# Tuning a nanobody against the chaperone SycN

The target was the type III secretion chaperone SycN from Comamonas.

Target sequence: MSMEQALADLGHRIGIAALAPGPNDSLQLRFASGAALGVARQGEQVVVHLSEPVAAHEATVLLLRAMKRAALPEAGAAAIQPGLFSADGQDWLVLALRLAEQGLGARELEQAMQGLQTLLQRLRSD

Starting nanobody, numbered sequentially along the chain: QVQLVESGGGLVQAGGSLRLSCAASGRTESILAVGWFRQAPGKEREFVAVVAWSDDITDYAHSVKGRFTISRDNAKNTVYLQMNSLKPEDTAVYYCAVTLPGRYVVVFAYWGQGTQVTVSS

Predicted structure:
């Protein structure tokens, strides 16, 4: 099963027609909050990621907080991977999950997206 | 890529001490933070401690605060977990994990194989 088919099935489940990756094997949704949710193919894996802009002086504390709250990996299980990146003078906190494309379905995508959103909300509540 | 080697686990009596090491090799110049996690049989994995690679910022799980100390030696690319006043409930496999800067929306976190700590009563 491909990322394209899993996204199409997810679109049917949630009522969005033509949910599909762009020419760079990725899809990104931007929210009014400034956060970005994306899905991208990387080799044989699909990366689901949620990022938000953070102030430079708070980036390290937010990263440590995310590491504290992230689910631990189990053998063969996906774990939320926190990180930081900087682009054009803006720091971003990134939360990501990696899923195998083999056997990927709409349920797994939706669960990944929900897990990332839940973690991000908990970081904001602190 | 980054490789992690945990060591220092073993069998210890309650009240004793152990020092765990997490040695990182490979592309280590970009490490942002190192954390320790643990998992006991039949339980969910839990956070233990974390330290920033470039600062003295640390954090601890409530259950280990005051007993465990995380520290780093950047020259050796190694992070330590000093565990004092060990209790049987500290029995678990301990994992270290590192976080690197994200690139192109891909986040890199690397995990070790784990080291067993067993605390006998």
């Amino acid at each position: 099963m491909s990322m394209e088919q899993a996204l199409a099935d997810l679109g049917h489940r949630i009522g969005i027609a033509a949910l599909a990756p762009g020419p760079n094997d990725s899809l990104q949704l931007r929210f009014a909050s400034g956060a970005a949710l994306g899905v991208a193919r990387q080799g044989e894996q699909v990366v689901v990621h949620l990022s938000e802009p953070v102030a430079a002086h708070e980036a390290t504390v937010l990263l440590l907080r995310a590491m504290k709250r992230a689910a631990l990996p189990e053998a063969g299980a996906a774990a939320i991977q926190p990180g930081l990146f900087s682009a054009d003078g803006q720091d971003w906190l990134v939360l990501a999950l990696r899923l195998a494309e083999q056997g990927l379905g709409a349920r797994e995508l939706e669960q990944a997206m929900q897990g990332l959103q839940t973690l991000l909300q908990r970081l904001r509540s602190d | 890529q980054v490789q992690l080697v945990e060591s220092g686990g073993g069998l210890v009596q309650a009240g004793g001490s152990l020092r765990l090491s997490c040695a990182a090799s490979g592309r280590t110049e970009s490490i942002l933070a190192v954390g320790w996690f643990r998992q006991a049989p039949g339980k969910e994995r839990e956070f233990v401690a974390v330290v920033a690679w470039s600062d003295d910022i640390t954090d601890y799980a409530h259950s280990v605060k005051g007993r465990f100390t995380i520290s780093r030696d950047n020259a050796k690319n190694t992070v330590y977990l000093q565990m004092n006043s060990l209790k049987p409930e500290d029995t678990a496999v301990y994992y270290c994990a590192v976080t690197l800067p994200g690139r192109y929306v891909v986040v890199f976190a690397y995990w070790g194989q784990g080291t067993q700590v067993t605390v006998s009563s």

All structures and binding outcomes here are computer predictions rather than measurements.

## 1. A33L and G102D

The first mutant enlarged A33 in CDR1 and put a negative charge at G102 in CDR3. The starting nanobody had no reliable placement on the target, so neither residue had known contacts. Computed binding went down. The mutant could not be placed either, leaving no contacts to explain the drop.

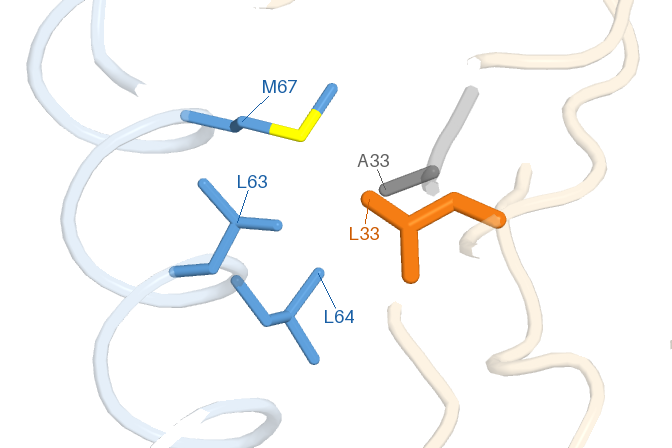
A33L near target L63, L64 and M67, with the old side chain gray, the new one orange and target residues blue. In every panel, a dashed line is a polar contact in that particular model; the description keeps to bonds found in a majority of the models.

## 2. T99V and V107P

Two CDR3 residues, likewise without assigned contacts, were changed in the starting sequence. The modelled interface improved, and this mutant became the parent sequence.

The nanobody now had a defined position. V99 rested against M67 on a target helix, while P107 lay on the target's strands at Q81, P82, G83, V94 and A96. Trading a hydroxyl for a methyl plausibly suited the methionine, and proline may have stiffened the loop, though neither substitution was tested alone.

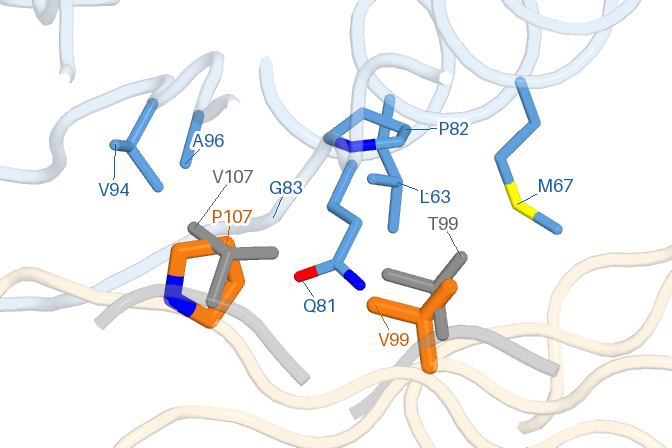
V107P and T99V with target L63, M67, Q81, P82, G83, V94 and A96.

## 3. L32S and V34R

In CDR1, L32 sat against target L63 and L84, and V34 only grazed target M67. Swapping them for serine and arginine sent computed binding sharply down. No dependable pose remained, perhaps because a hydroxyl and a charge were poor partners for that greasy patch.

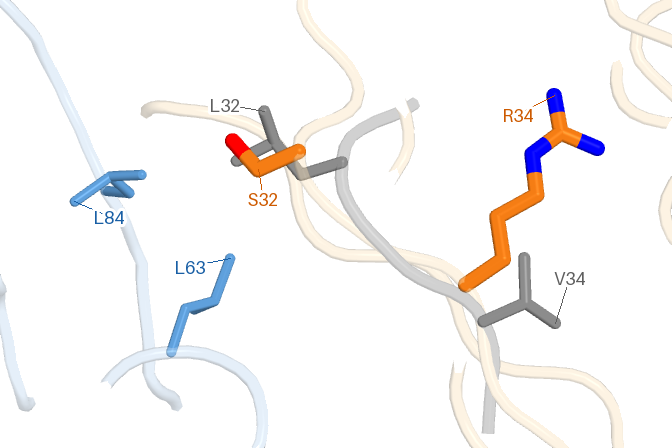
L32S and V34R with target L63 and L84.

## 4. A33V and D55G

This mutant added bulk at A33, which contacted target M67, and removed the side chain of CDR2's D55, which brushed target T60. The modelled interface deteriorated and the pose became uncertain. Glycine may have loosened CDR2, but the two effects could not be separated.

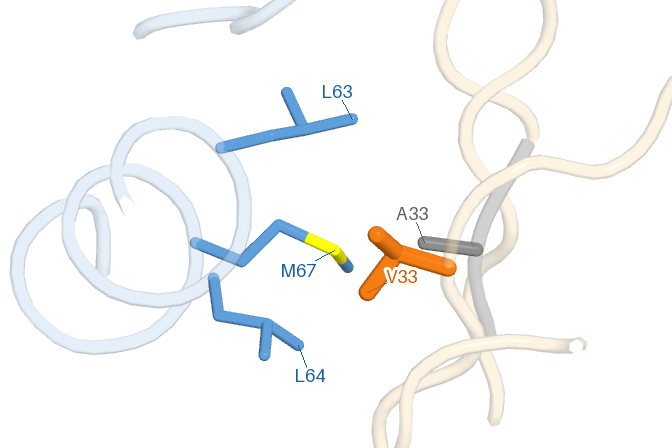
A33V beside target L63, L64 and M67.

## 5. D59Q and V106F

D59 in CDR2 formed a salt bridge with target K68, and V106 in CDR3 leaned on target V47. With glutamine and phenylalanine in their places, computed binding fell, and the nanobody lost its clear placement. Glutamine could not preserve the charge pair, and the aromatic ring may have been too large for its spot.

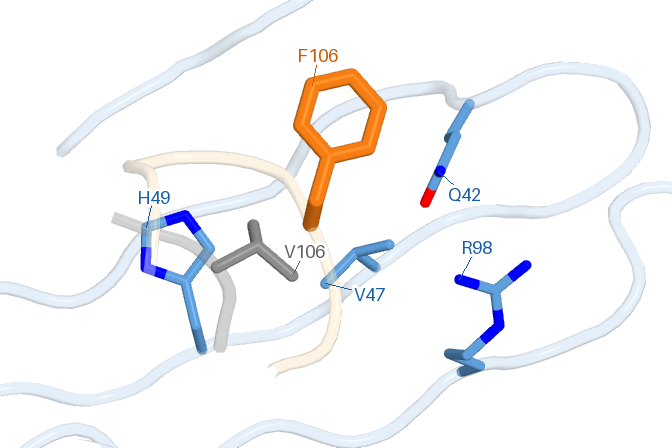
V106F among target Q42, V47, H49 and R98.

## 6. A52K and I57L

Both CDR2 residues faced the target helix, A52 touching L64 and I57 covering T60, V61 and L64. The modelled interface deteriorated badly, leaving no trustworthy pose. A long, charged lysine probably fitted poorly where a methyl had met leucine, and the altered branching at 57 may have contributed.

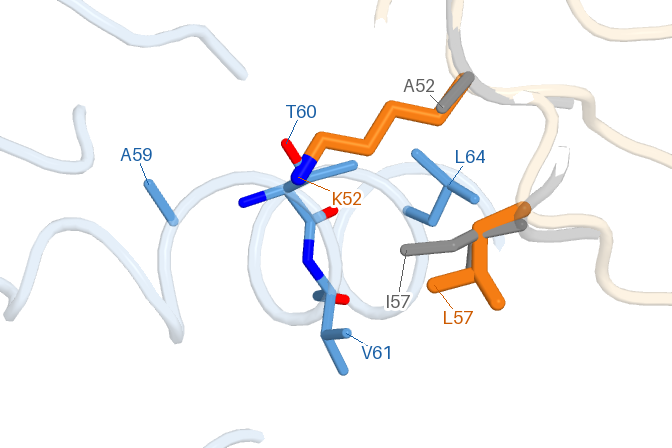
I57L and A52K, overlaid on the parent's pose, with target A59, T60, V61 and L64.

## 7. L32V and I57S

Here two hydrophobic residues shrank: L32, which met target L63 and L84, and I57, which met target T60, V61 and L64. A large drop in computed binding followed. There was no settled complex to inspect, but both substitutions likely removed useful nonpolar surface.

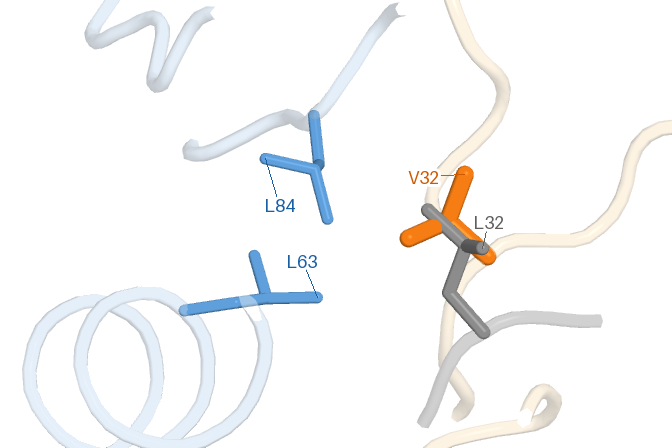
L32V next to target L63 and L84.

## 8. D55Y and D59G

Tyrosine replaced D55, at the fringe of target T60, and glycine replaced D59, the partner of target K68. Computed binding went down steeply, and the model no longer placed the nanobody reliably. Losing the salt bridge was again a plausible cause, although position 55 had now also changed in two declining mutants.

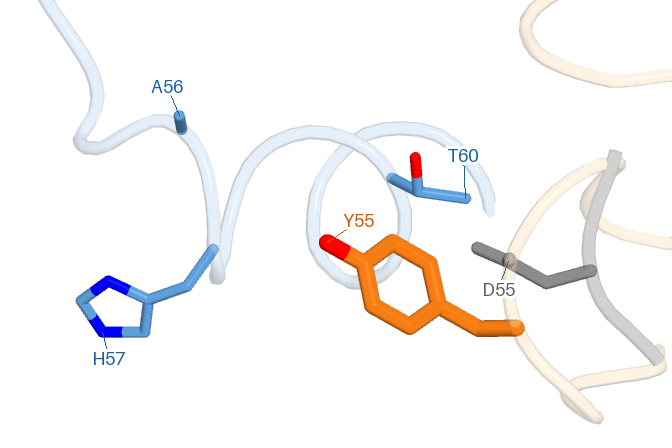
D55Y near target A56, H57 and T60.

## 9. A52V and V106L

This pair modestly enlarged A52, against target L64, and V106, against target V47. The modelled interface deteriorated greatly, with no clear pose. Both substitutions stayed hydrophobic, which suggested that size or shape mattered at one or both sites.

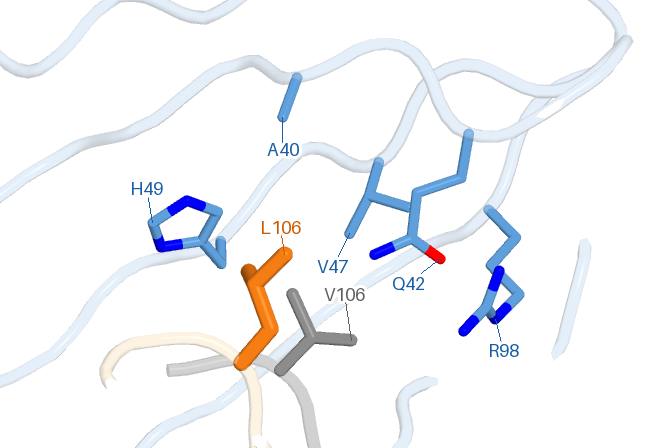
V106L among target A40, Q42, V47, H49 and R98.

## 10. L32V and I57V

L32, on target L63 and L84, and I57, on target T60, V61 and L64, each lost a single carbon. Computed binding dropped a long way, and the placement became unreliable. Keeping position 57 nonpolar did not rescue the L32V combination, so at least one site probably needed the longer side chain's reach.

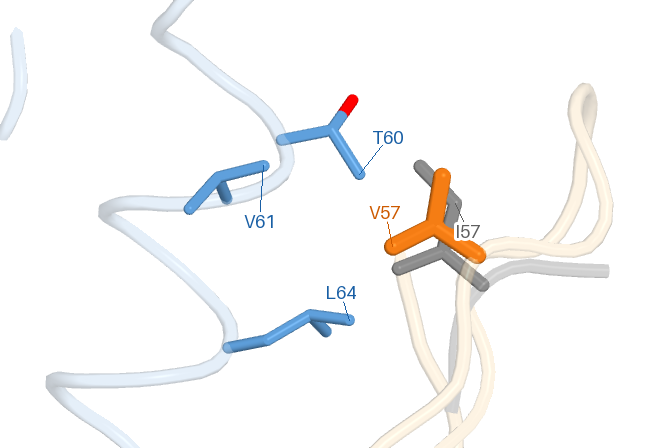
I57V facing target T60, V61 and L64.

## 11. V50P

V50, at the start of CDR2, contacted target L64 and M67. Proline alone made the modelled interface deteriorate severely, and no convincing pose survived. This position normally lies in a nanobody β-strand, which proline, lacking a backbone NH, may have distorted.

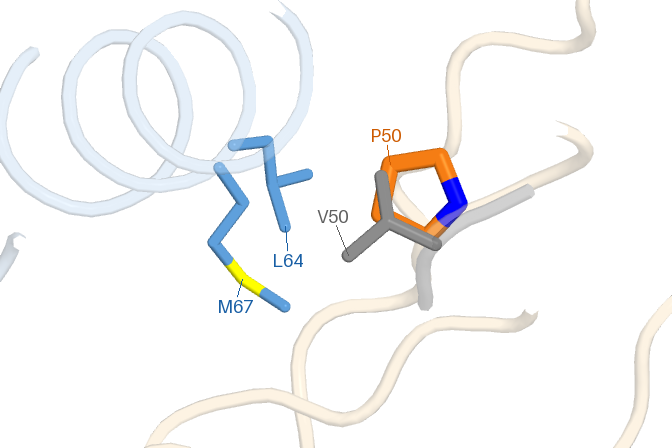
V50P beside target L64 and M67.

## 12. V105P

The next substitution put proline at V105 in CDR3, which rested on target F85. Computed binding went up, and the parent sequence took on V105P.

P105 contacted target H49 instead. Its neighbour Y104 picked up the contact with target F85 and made hydrogen bonds to target Q28 and S51. Proline probably favored a loop shape that fitted the target's sheet.

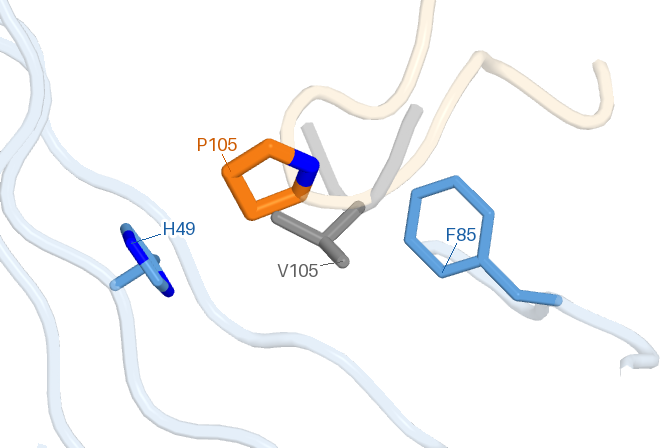
V105P with target H49 and F85.

## 13. R103Y and P105G

R103 made only glancing contact with target F85, while P105 sat on target H49. When they became tyrosine and glycine, the modelled interface deteriorated.

Y103 found no consistent partner, G105 just skimmed target V94, and Y104 lost its interactions with target Q28, S51 and F85. A new salt bridge from binder R45 to target E74 and a hydrogen bond from P107's backbone to target R98 did not compensate. This was consistent with proline having shaped the loop.

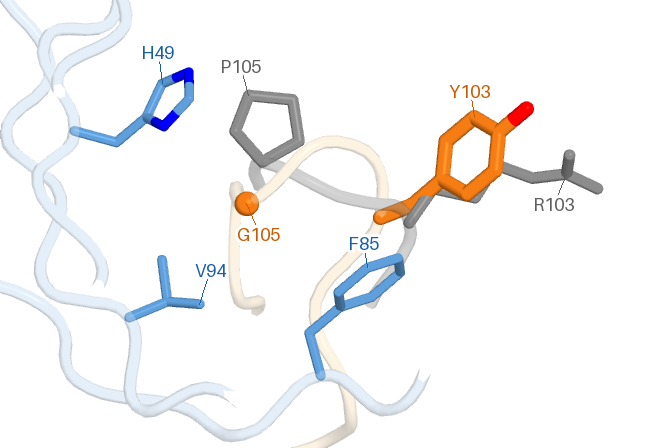
P105G and R103Y with target H49, F85 and V94.

## 14. A52D and D59F

A52, now only lightly touching target T60 and L64, gained a charge, while D59 gave up the one that paired with target K68. Computed binding plunged, and no pose could be trusted. An acid beside leucine and a broken salt bridge were both reasonable suspects.

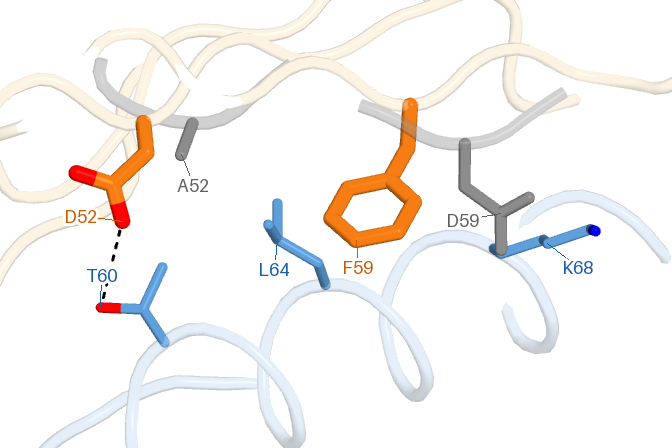
D59F and A52D with target T60, L64 and K68.

## 15. L32F and V50L

Larger hydrophobes replaced L32, on target L63 and L84, and V50, on target L64 and M67. The modelled interface deteriorated heavily and lost its defined pose. One or both sites may have had little room to spare.

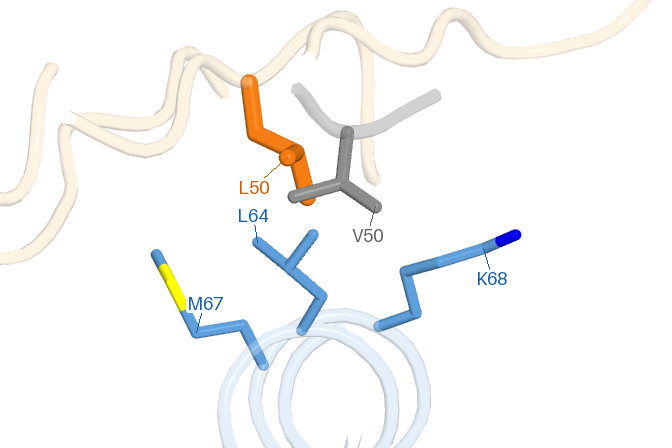
V50L against target L64, M67 and K68.

## 16. P101R and Y104T

In CDR3, P101 scarcely reached target L84. Y104 hydrogen-bonded to target Q28 and S51 and lay against target F85 and V94. With arginine and threonine installed, computed binding rose, and both were carried into the parent sequence.

R101 formed a salt bridge with target D91 and a hydrogen bond to target S86. G102 made backbone-to-backbone hydrogen bonds with target L84 and S86, and V99 reached target L63. These gains apparently outweighed the losses, as T104 kept only a faint touch on target F85 and P107 left target G83. Removing proline or shrinking tyrosine could each have let the loop settle along the target strand.

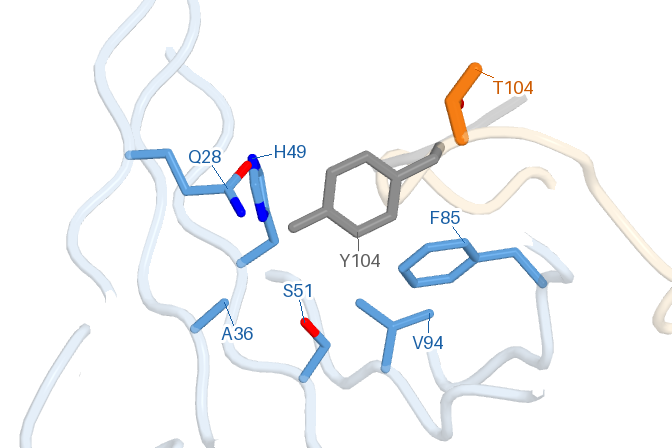
Y104T with target Q28, A36, H49, S51, F85 and V94.

## 17. A33V and A109F

Two alanines grew: A33, touching target M67, and A109 in CDR3, touching target Q81. The modelled interface improved, making this mutant the parent sequence.

V33 spanned target L63, L64 and M67, F109 met target M67, Q81 and P82, and framework F37 also reached M67. Meanwhile A52 lost target L64, and P107 lost target Q81 and V94. Fuller burial of the methionine probably drove the gain. A33V had also appeared in mutant 4, where computed binding fell, but with a different partner and parent, so its own contribution remained unresolved.

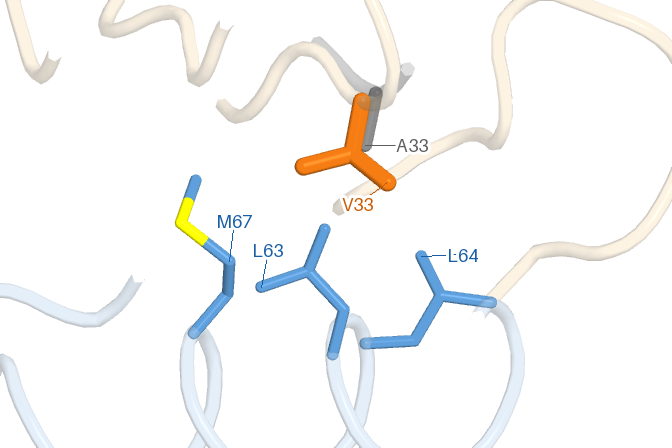
A33V against target L63, L64 and M67.

## 18. L32I and V106I

Isoleucine replaced both L32, on target L63 and L84, and V106, on target V47. Computed binding was essentially unchanged, and the parent sequence stayed. Both isoleucines kept the same partners, and P107 regained target Q81. The pair was probably tolerated because it preserved leucine's size at 32 and valine's β-branching at 106.

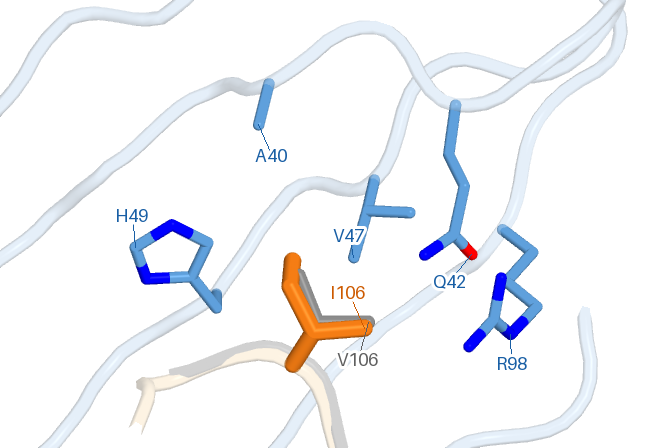
V106I among target A40, Q42, V47, H49 and R98.

## What SycN wants from a binder

The best design was mutant 17, carrying A33V, T99V, P101R, Y104T, V105P, V107P and A109F. Its computed binding was far above the start's, and its interface was predicted with confidence.

Final sequence: QVQLVESGGGLVQAGGSLRLSCAASGRTESILVVGWFRQAPGKEREFVAVVAWSDDITDYAHSVKGRFTISRDNAKNTVYLQMNSLKPEDTAVYYCAVVLRGRTPVPFFYWGQGTQVTVSS

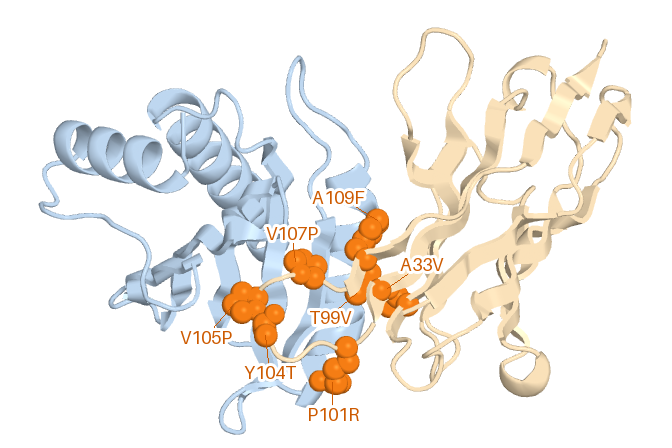
The final complex, with the target pale blue, the binder pale orange and side chains that differ from the start as orange spheres.

The predictions favored a close hydrophobic fit over the target helix at L63, L64 and M67. Binder V33, F37, F47, V50, V99 and F109 surrounded the methionine. Leucine or isoleucine at binder position 32 bridged target L63 and L84, and I57 covered target L64.

On the target's sheet, they favored a CDR3 with prolines at 105 and 107 and valine or isoleucine at 106, facing target V47. Binder G102 paired its backbone with target L84 and S86. Two charge pairs flanked the hydrophobic core, binder R101 with target D91 and binder D59 with target K68, and every mutant that replaced D59 lowered computed binding.

The clearest thing to avoid was proline at binder position 50. With less certainty, since the substitutions came in pairs, the predictions also disfavored shrinking or enlarging L32, adding bulk or charge at A52, altering V34, D55 or I57 as tried here, glycine at 105, and leucine or phenylalanine at 106.